The target is a nucleotidyltransferase domain protein from Archaea, and the sequence here may be just one domain of it. The site consists mainly of two neighbouring loops and the acidic end of a helix, which an 81-residue minibinder meets with its first and third helices.

Target sequence: MALKNFGLNDNDLETIIAILRKYPQIEQALIFGSRAKGNFKPGSDVDIVIKGNVEDIITDISFSLNEDSLLPYKFDVLDYSSISNENLIEHINRVGIVFYERKGDNQ

Starting binder: SPYTNLSEEELQELFKEITRELHKLREEAKYKPKEEIISAIEDLIRKAEELAEYALRSGFYYMYGVFERLIEYSKAVRDNI

This is the structural model for those sequences.
Amino acid sequence: MALKNFGLNDNDLETIIAILRKYPQIEQALIFGSRAKGNFKPGSDVDIVIKGNVEDIITDISFSLNEDSLLPYKFDVLDYSSISNENLIEHINRVGIVFYERKGDNQ
Amino acid sequence: SPYTNLSEEELQELFKEITRELHKLREEAKYKPKEEIISAIEDLIRKAEELAEYALRSGFYYMYGVFERLIEYSKAVRDNI
Repeated sequence: MALKNFGLNDNDLETIIAILRKYPQIEQALIFGSRAKGNFKPGSDVDIVIKGNVEDIITDISFSLNEDSLLPYKFDVLDYSSISNENLIEHINRVGIVFYERKGDNQ
Repeated sequence: SPYTNLSEEELQELFKEITRELHKLREEAKYKPKEEIISAIEDLIRKAEELAEYALRSGFYYMYGVFERLIEYSKAVRDNI
């Protein structure tokens, strides 16, 4: 089990990042849930939460990962700012791992 | 493999179709007999294996790798139903 890559193939993680990079509104993306805790099964969903001004595009991000990519995984993609369940917010804050962050102009 | 004369775009569409069906079967496993779901997943794996073989023999090496990852993932899904 490769906790660095959340149980994902290195090439697949890079593909996810390449897809997310197409959306400049994304500030950060985090893995949460079982893959972040390290207790996932091989077929577990990939739970992703997005921070940024993404309310209007979260459905497009989800479609890009689930329907319009060559990745076999099932992605659960959430907009952090739209979550109202306090227990879910606390879970994400406790166990969420940043795997993508938008670079600044001088990077 | 029974597949012939497929373009790379057609291979991509078939990949997406199989992946969509796999995800549908995972959801159906919550309320259908597991033996039925496992059998259906095995049919999808066989289809993906035939497409991988076609991709390899036809020189679509990127798509060969894509189908191999789908096969690996589908087997993991099947084994945990």

One target loop runs from Lys41 to Asp45. The other follows the helical Glu67 and Asp68 and presents a hydrophobic stretch, Leu70 to Tyr73, ending in Lys74. All structures and binding outcomes here are computed predictions, not measurements. Each mutant is built on the parent, meaning the best design so far, and compared with it. Swaps are always in the binder.

## Mutant 1: F15A, K16L

In helix 1, Phe15 lies against the target's Leu70, Leu71 and Pro72, and Lys16 forms a salt bridge with its Asp68. The thing to know about this pair is that it weakens the predicted interaction. Ala15 makes no lasting contact, while Leu16 settles against target Glu67 and Leu70. Losing the ring, the charge pair or both could account for the drop.

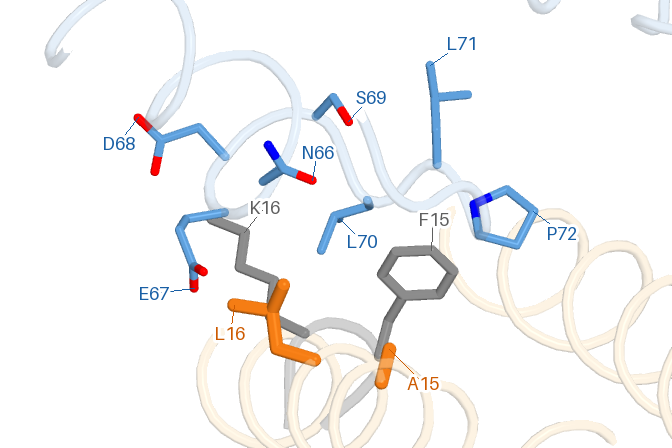
F15A and K16L beside target Asn66 to Pro72, with old side chains gray, new ones orange and target residues blue. Dashes in these pictures mark polar contacts in a single prediction; some don't hold up in repeat predictions, and the text doesn't count them.

## Mutant 2: Q12P, H23F

Also in helix 1, Gln12 touches target Leu70, while His23 hydrogen-bonds to the backbone of target Pro72 and leans on Lys74. With these swaps, the binder is predicted to bind far less readily. No reliable pose emerges. Proline may disturb the helix, and phenylalanine cannot supply histidine's hydrogen bond.

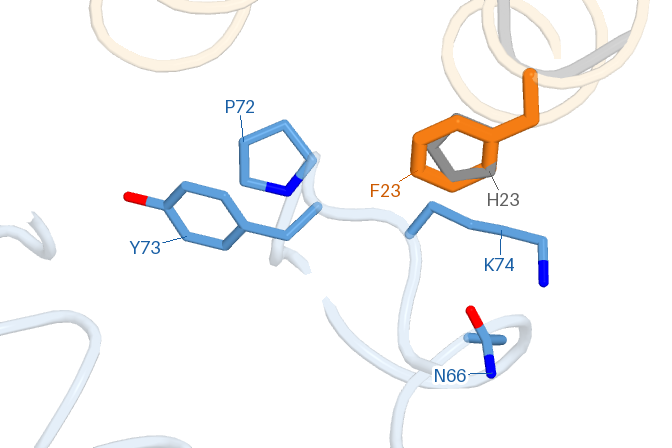
H23F laid onto the earlier pose, near target Asn66, Pro72, Tyr73 and Lys74.

## Mutant 3: Q12V, Y73W

Gln12 rests on target Leu70. The binder's Tyr73, in helix 3, contacts target Gly43, Pro72 and Tyr73 and hydrogen-bonds to the Gly43 backbone. There is reason to expect that these swaps leave binding about the same. Val12 still reaches the leucine, and Trp73 covers the same patch while bonding to the Pro72 backbone instead, so both look like workable substitutes.

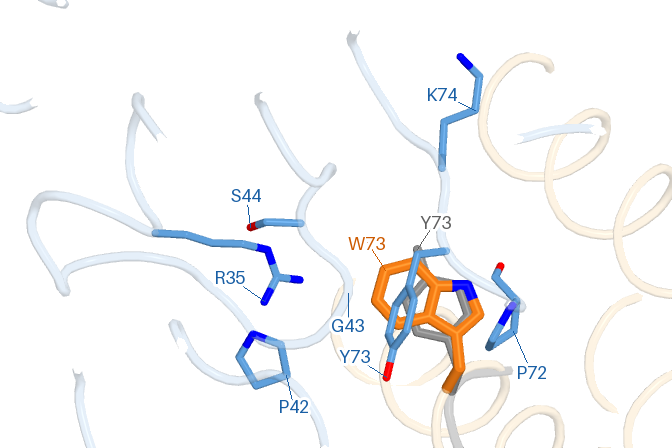
Y73W among target Pro42 to Ser44 and Pro72 to Lys74.

## Mutant 4: Q12G, K16I, M63N, V77L

Gln12 touches target Leu70 and Lys16 pairs with Asp68; in helix 3, Met63 and Val77 only graze target Leu70 and Gly43, respectively. This mutant is predicted to be a far worse binder than the parent. It cannot be placed with confidence. A helix loosened by glycine and a missing salt bridge are plausible causes, but the swaps cannot be separated.

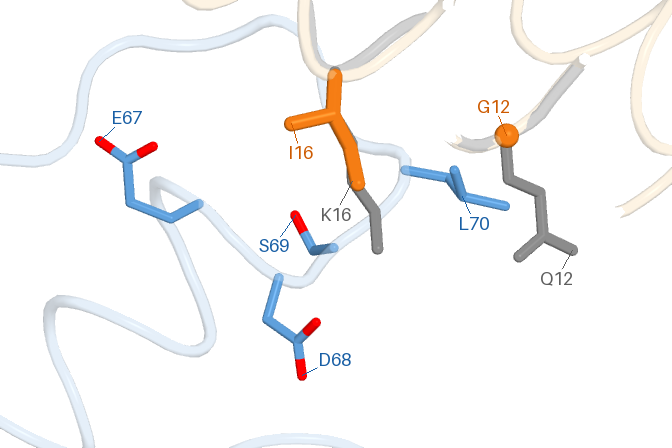
K16I and Q12G laid onto the earlier pose, beside target Glu67 to Leu70.

## Mutant 5: R69A, S74A

Arg69 reaches from helix 3 to target Asn9 and Asp12, forming a salt bridge with the latter; Ser74 has no consistent contact. Predicted affinity after these swaps is reduced. Ala69 merely brushes target Pro72, and Ala74 stays out of the interface. The lost bridge is one candidate, but an indirect effect of S74A is also possible.

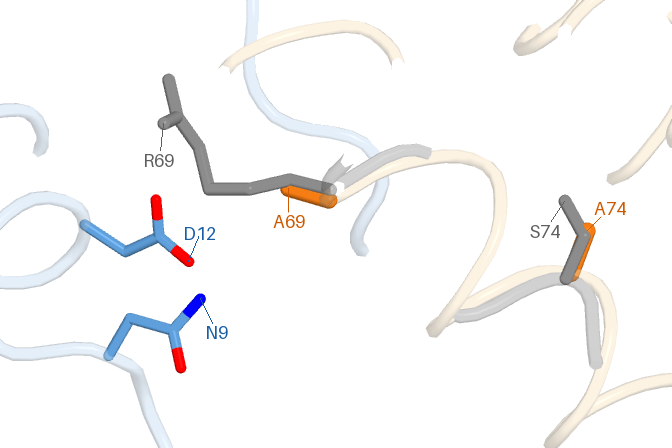
R69A and S74A with target Asn9 and Asp12.

## Mutant 6: Q12E, Y73L

Gln12 sits on target Leu70, and the binder's Tyr73 spans both target loops. The modelled complex holds about as tightly as the parent's. However, the binder adopts a different pose in which neither new residue keeps a target contact, so this says little about whether leucine could do the tyrosine's job.

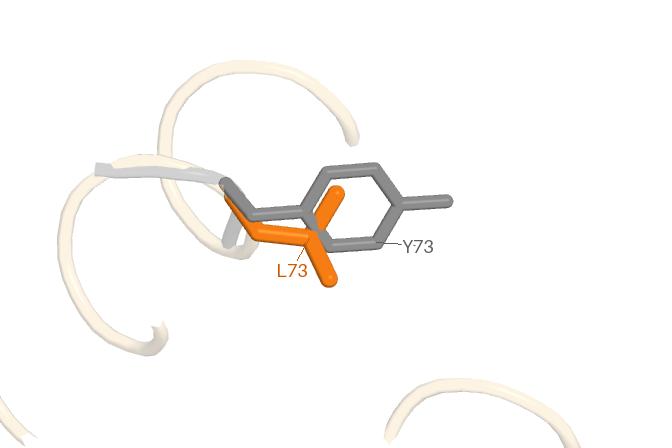
Y73L with the old binder laid onto the new pose and no target residue close enough to draw.

## Mutant 7: K16E, N80W

Lys16 pairs with target Asp68, and Asn80, at the end of helix 3, skims target Lys41 and Pro42. The point about these swaps is that they greatly weaken the predicted interaction. There is no dependable pose to inspect. Glutamate would probably repel Asp68, and tryptophan may be too bulky beside the loop.

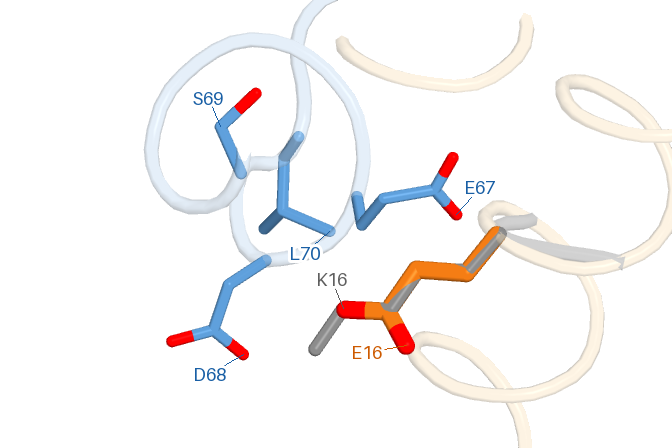
K16E laid onto the earlier pose, facing target Glu67 to Leu70.

## Mutant 8: R26K, R46K

Arg26, in helix 1, hydrogen-bonds to the target's Gly43 backbone and pairs with its Asp45. Arg46, in helix 2, has no regular target partner. With lysine at both positions, the binder is expected to bind far more readily, and this mutant becomes the parent.

Lys26 keeps the arginine's interactions and also lies against target Lys74. Nearby, His23 gains packing and a backbone hydrogen bond with target Tyr73, and the binder's Glu27 forms a salt bridge to Lys74. The slimmer lysine may let this part of helix 1 seat better, though a contribution from R46K cannot be excluded.

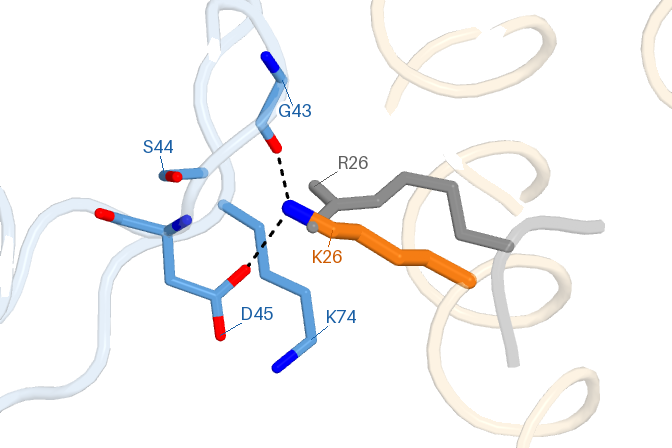
R26K with target Gly43, Ser44, Asp45 and Lys74.

## Mutant 9: A76Q, V77A

In helix 3, Ala76 sits against target Pro42 and Val77 lightly touches Gly43. There is reason to expect much weaker binding from this pair. The pose becomes uncertain. Glutamine may crowd the proline, while trimming the valine could remove support within the binder.

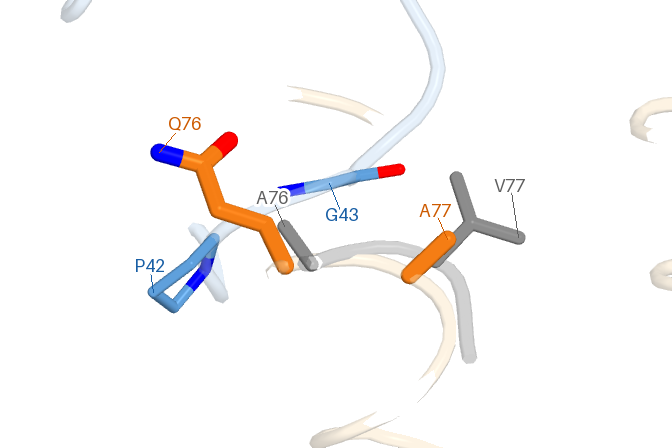
A76Q and V77A beside target Pro42 and Gly43.

## Mutant 10: H23R, K26R

His23 bonds to the backbone of target Pro72 and Tyr73, while Lys26 engages target Gly43, Asp45 and Lys74. The mutant is computed to be a much poorer binder than the parent, and it has no trustworthy pose. Restoring Arg26 probably gives back the earlier gain, but the starting design docked with that arginine, which casts suspicion on Arg23 too.

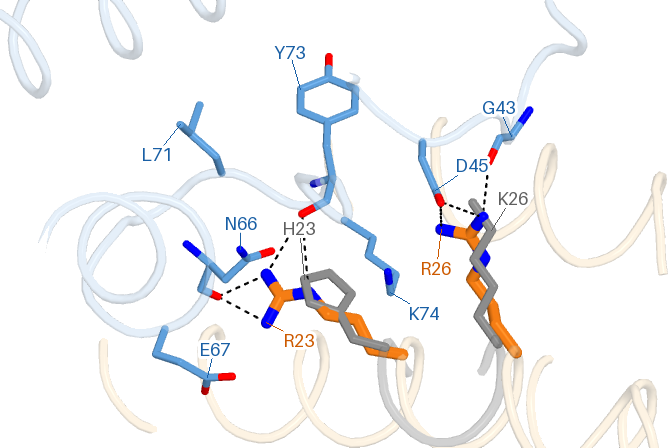
H23R and K26R near target Gly43, Asp45, Glu67, Tyr73 and Lys74.

## Mutant 11: Q12K, V66N, I71T, N80E

Gln12 and helix 3's Val66 both contact target Leu70, Asn80 now rests on target Lys41, and Ile71 has no stable target contact. Predicted affinity after these swaps is improved, and all four are carried forward in the new parent.

Lys12 stays on the leucine, the binder's Asn66 only grazes it, and Thr71 remains uninvolved. Glu80 keeps target Lys41 and adds packing and a backbone hydrogen bond at Gly43, while Arg69 gains packing on target Asp12. A better hold on the Gly43 loop is a reasonable explanation, although no swap is isolated.

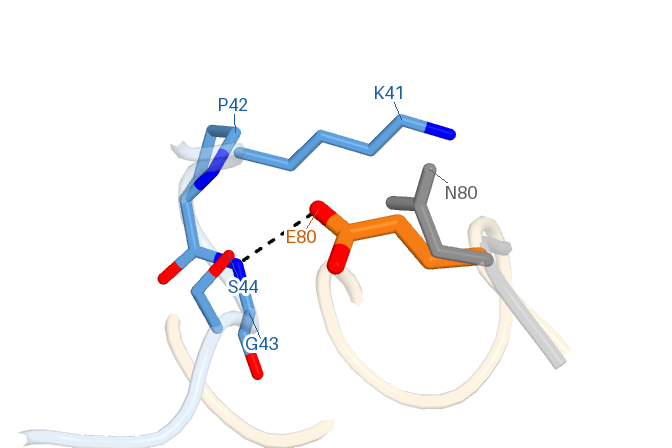
N80E beside target Lys41 to Ser44.

## Mutant 12: K16L, H23R

Lys16 pairs with target Asp68, and His23 now bonds along the target backbone from Pro72 to Lys74. The modelled complex holds far less tightly than the parent's. Leu16 touches target Glu67, and Arg23 bonds to the backbone of target Asn66 and Tyr73 and pairs with Glu67. Meanwhile, Phe15 and Thr19 lose target Pro72, and Arg69 loses its packing on Asp12. The long arginine may pry helix 1 off the proline just as the Asp68 anchor disappears.

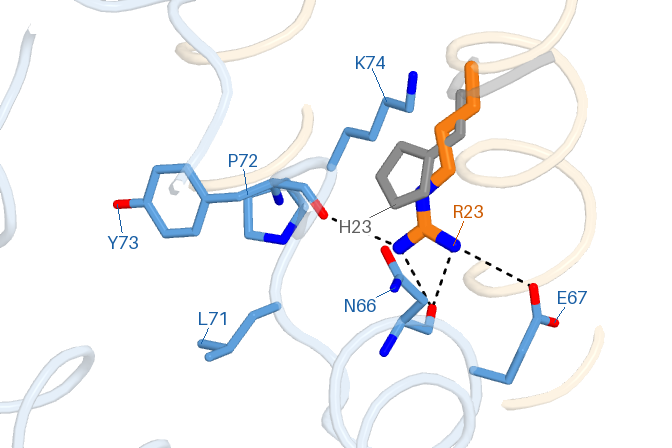
H23R with target Asn66, Glu67 and Leu71 to Lys74.

## Mutant 13: F15N, E27L, R69F, E80K

Phe15 covers the target's hydrophobic stretch, Glu27 and Arg69 pair with its Lys74 and Asp12, and Glu80 holds its Lys41 and Gly43. What matters about this set is that it sharply weakens the predicted interaction. No convincing pose is found. Removing a hydrophobic anchor and salt bridges while putting lysine near Lys41 is probably too much at once.

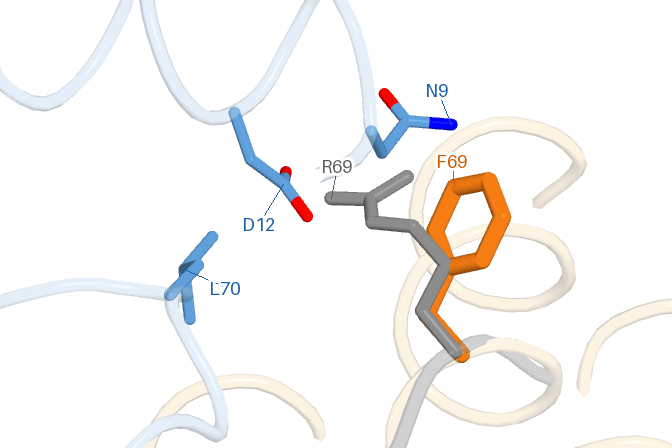
R69F laid onto the earlier pose, with target Asn9, Asp12 and Leu70.

## Mutant 14: L56K, R69A

Leu56, in helix 2, makes no persistent target contact, and Arg69 pairs with target Asp12. So changed, the binder is predicted to bind more readily, and it becomes the parent. Lys56 stays off the target and Ala69 just brushes Pro72, but the binder's Asn66 gains a hydrogen bond to the backbone of target Leu70.

R69A also appeared in mutant 5, which fared worse with a different companion swap and valine at position 66. Removing the arginine may pay only when Asn66 is there to bond, or the companion swaps may explain the difference.

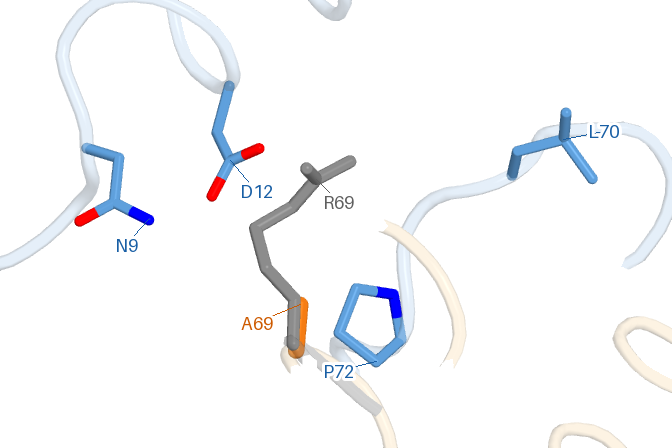
R69A with target Asn9, Asp12, Leu70 and Pro72.

## Mutant 15: R20H, L70A

Arg20, in helix 1, forms a salt bridge with target Glu67, and the binder's Leu70, in helix 3, contacts target Pro72. The expectation is that binding becomes neither much stronger nor much weaker, so the parent stays. His20 hydrogen-bonds to Glu67, and Ala70 scarcely reaches the proline. The hydrogen bond may stand in for the charge pair, with other binder residues still covering Pro72.

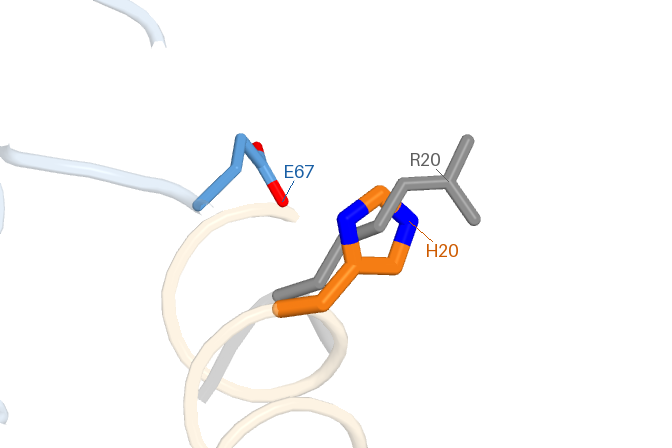
R20H beside target Glu67.

## Mutant 16: K12N, A76R

Lys12 lies on target Leu70, and Ala76 on target Pro42. This mutant is predicted to bind far worse than the parent. Asn12 nearly loses the leucine, which Lys16 now touches. Arg76 still meets Pro42, but Phe15 and Thr19 come off target Pro72, and His23 loses its bond to that backbone. As with glutamine earlier, bulk at position 76 may wedge the partners apart.

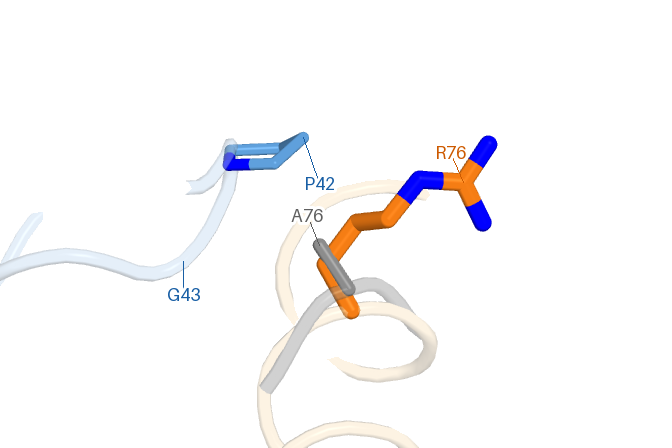
A76R beside target Pro42 and Gly43.

## Mutant 17: K16R, R20Q, L70F, Y73Q

Lys16 and Arg20 pair with target Asp68 and Glu67. The binder's Leu70 touches target Pro72, and its Tyr73 now bonds to the backbone of target Gly43, Ser44 and Lys74. Computed affinity after these swaps is greatly reduced.

Arg16 keeps the salt bridge, Gln20 hydrogen-bonds to Glu67, and Phe70 stays on Pro72. Gln73 still touches target Pro72 and Tyr73 but trades the tyrosine's bonds for the Pro42 backbone, while Lys26 and Glu27 both lose target Lys74. A poorer bridge between the loops is a likely contributor.

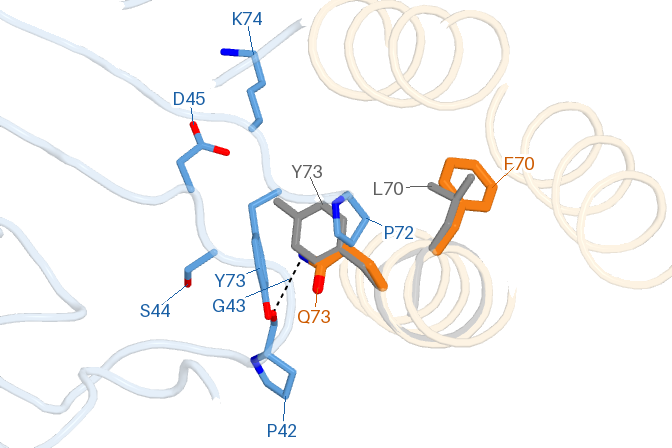
Y73Q and L70F among target Pro42 to Asp45 and Pro72 to Lys74.

## Mutant 18: F15V, A76W

Phe15 spans target Leu70 to Pro72, and Ala76 abuts target Pro42. The predicted complex holds less tightly than the parent's. Val15 reaches only target Leu70, while Trp76 stays on Pro42. Binder Lys16 and Tyr62 pick up that leucine, and Lys16 bonds to the Asp68 backbone. However, binder Asn66 and Tyr73 lose their bonds to target Leu70 and Ser44, and binder Leu70 leaves Pro72. A smaller anchor and a bulkier residue at 76 may together shift the binder.

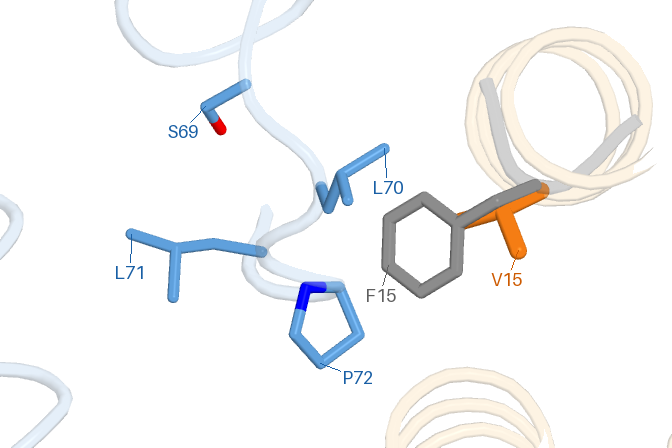
F15V against target Ser69 to Pro72.

## The final design and what the target wants

The best design is mutant 14, which carries Q12K, R26K, R46K, L56K, V66N, R69A, I71T and N80E. It is predicted to bind far better than the start, with a confidently modelled interface.

Final binder: SPYTNLSEEELKELFKEITRELHKLKEEAKYKPKEEIISAIEDLIKKAEELAEYAKRSGFYYMYGNFEALTEYSKAVRDEI

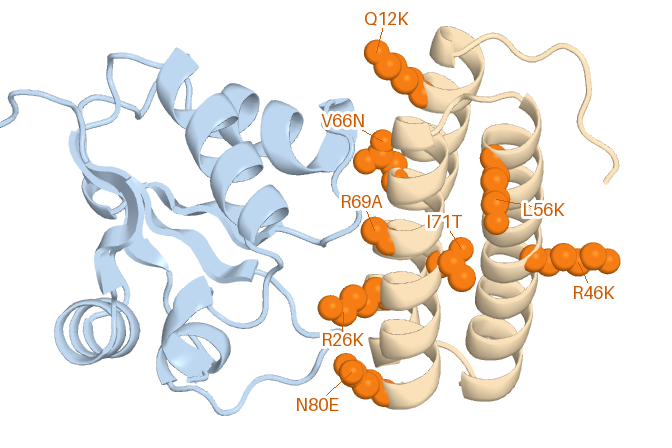
The whole final complex, with the target pale blue, the binder pale orange and side chains that differ from the start as orange spheres.

The predictions favor a binder that covers the target's Leu70 to Pro72 and hydrogen-bonds to the backbone of both loops, though grouped swaps make each assignment an inference. On helix 1, that means a large hydrophobic ring at 15, Thr19 against the proline and histidine at 23. Around these, binder Lys16, Lys26 and Glu27 complement target Asp68, Asp45 and Lys74. On helix 3, they favor a hydrogen-bonding aromatic at 73, a small residue at 76, and backbone partners such as Asn66 and Glu80.

Binder positions 12, 20 and 70 tolerate some change, and the salt bridge from 69 is dispensable in the later background. The predictions argue against shrinking 15, removing the positive charge at 16, putting arginine or phenylalanine at 23, enlarging 76, or placing proline or glycine at 12.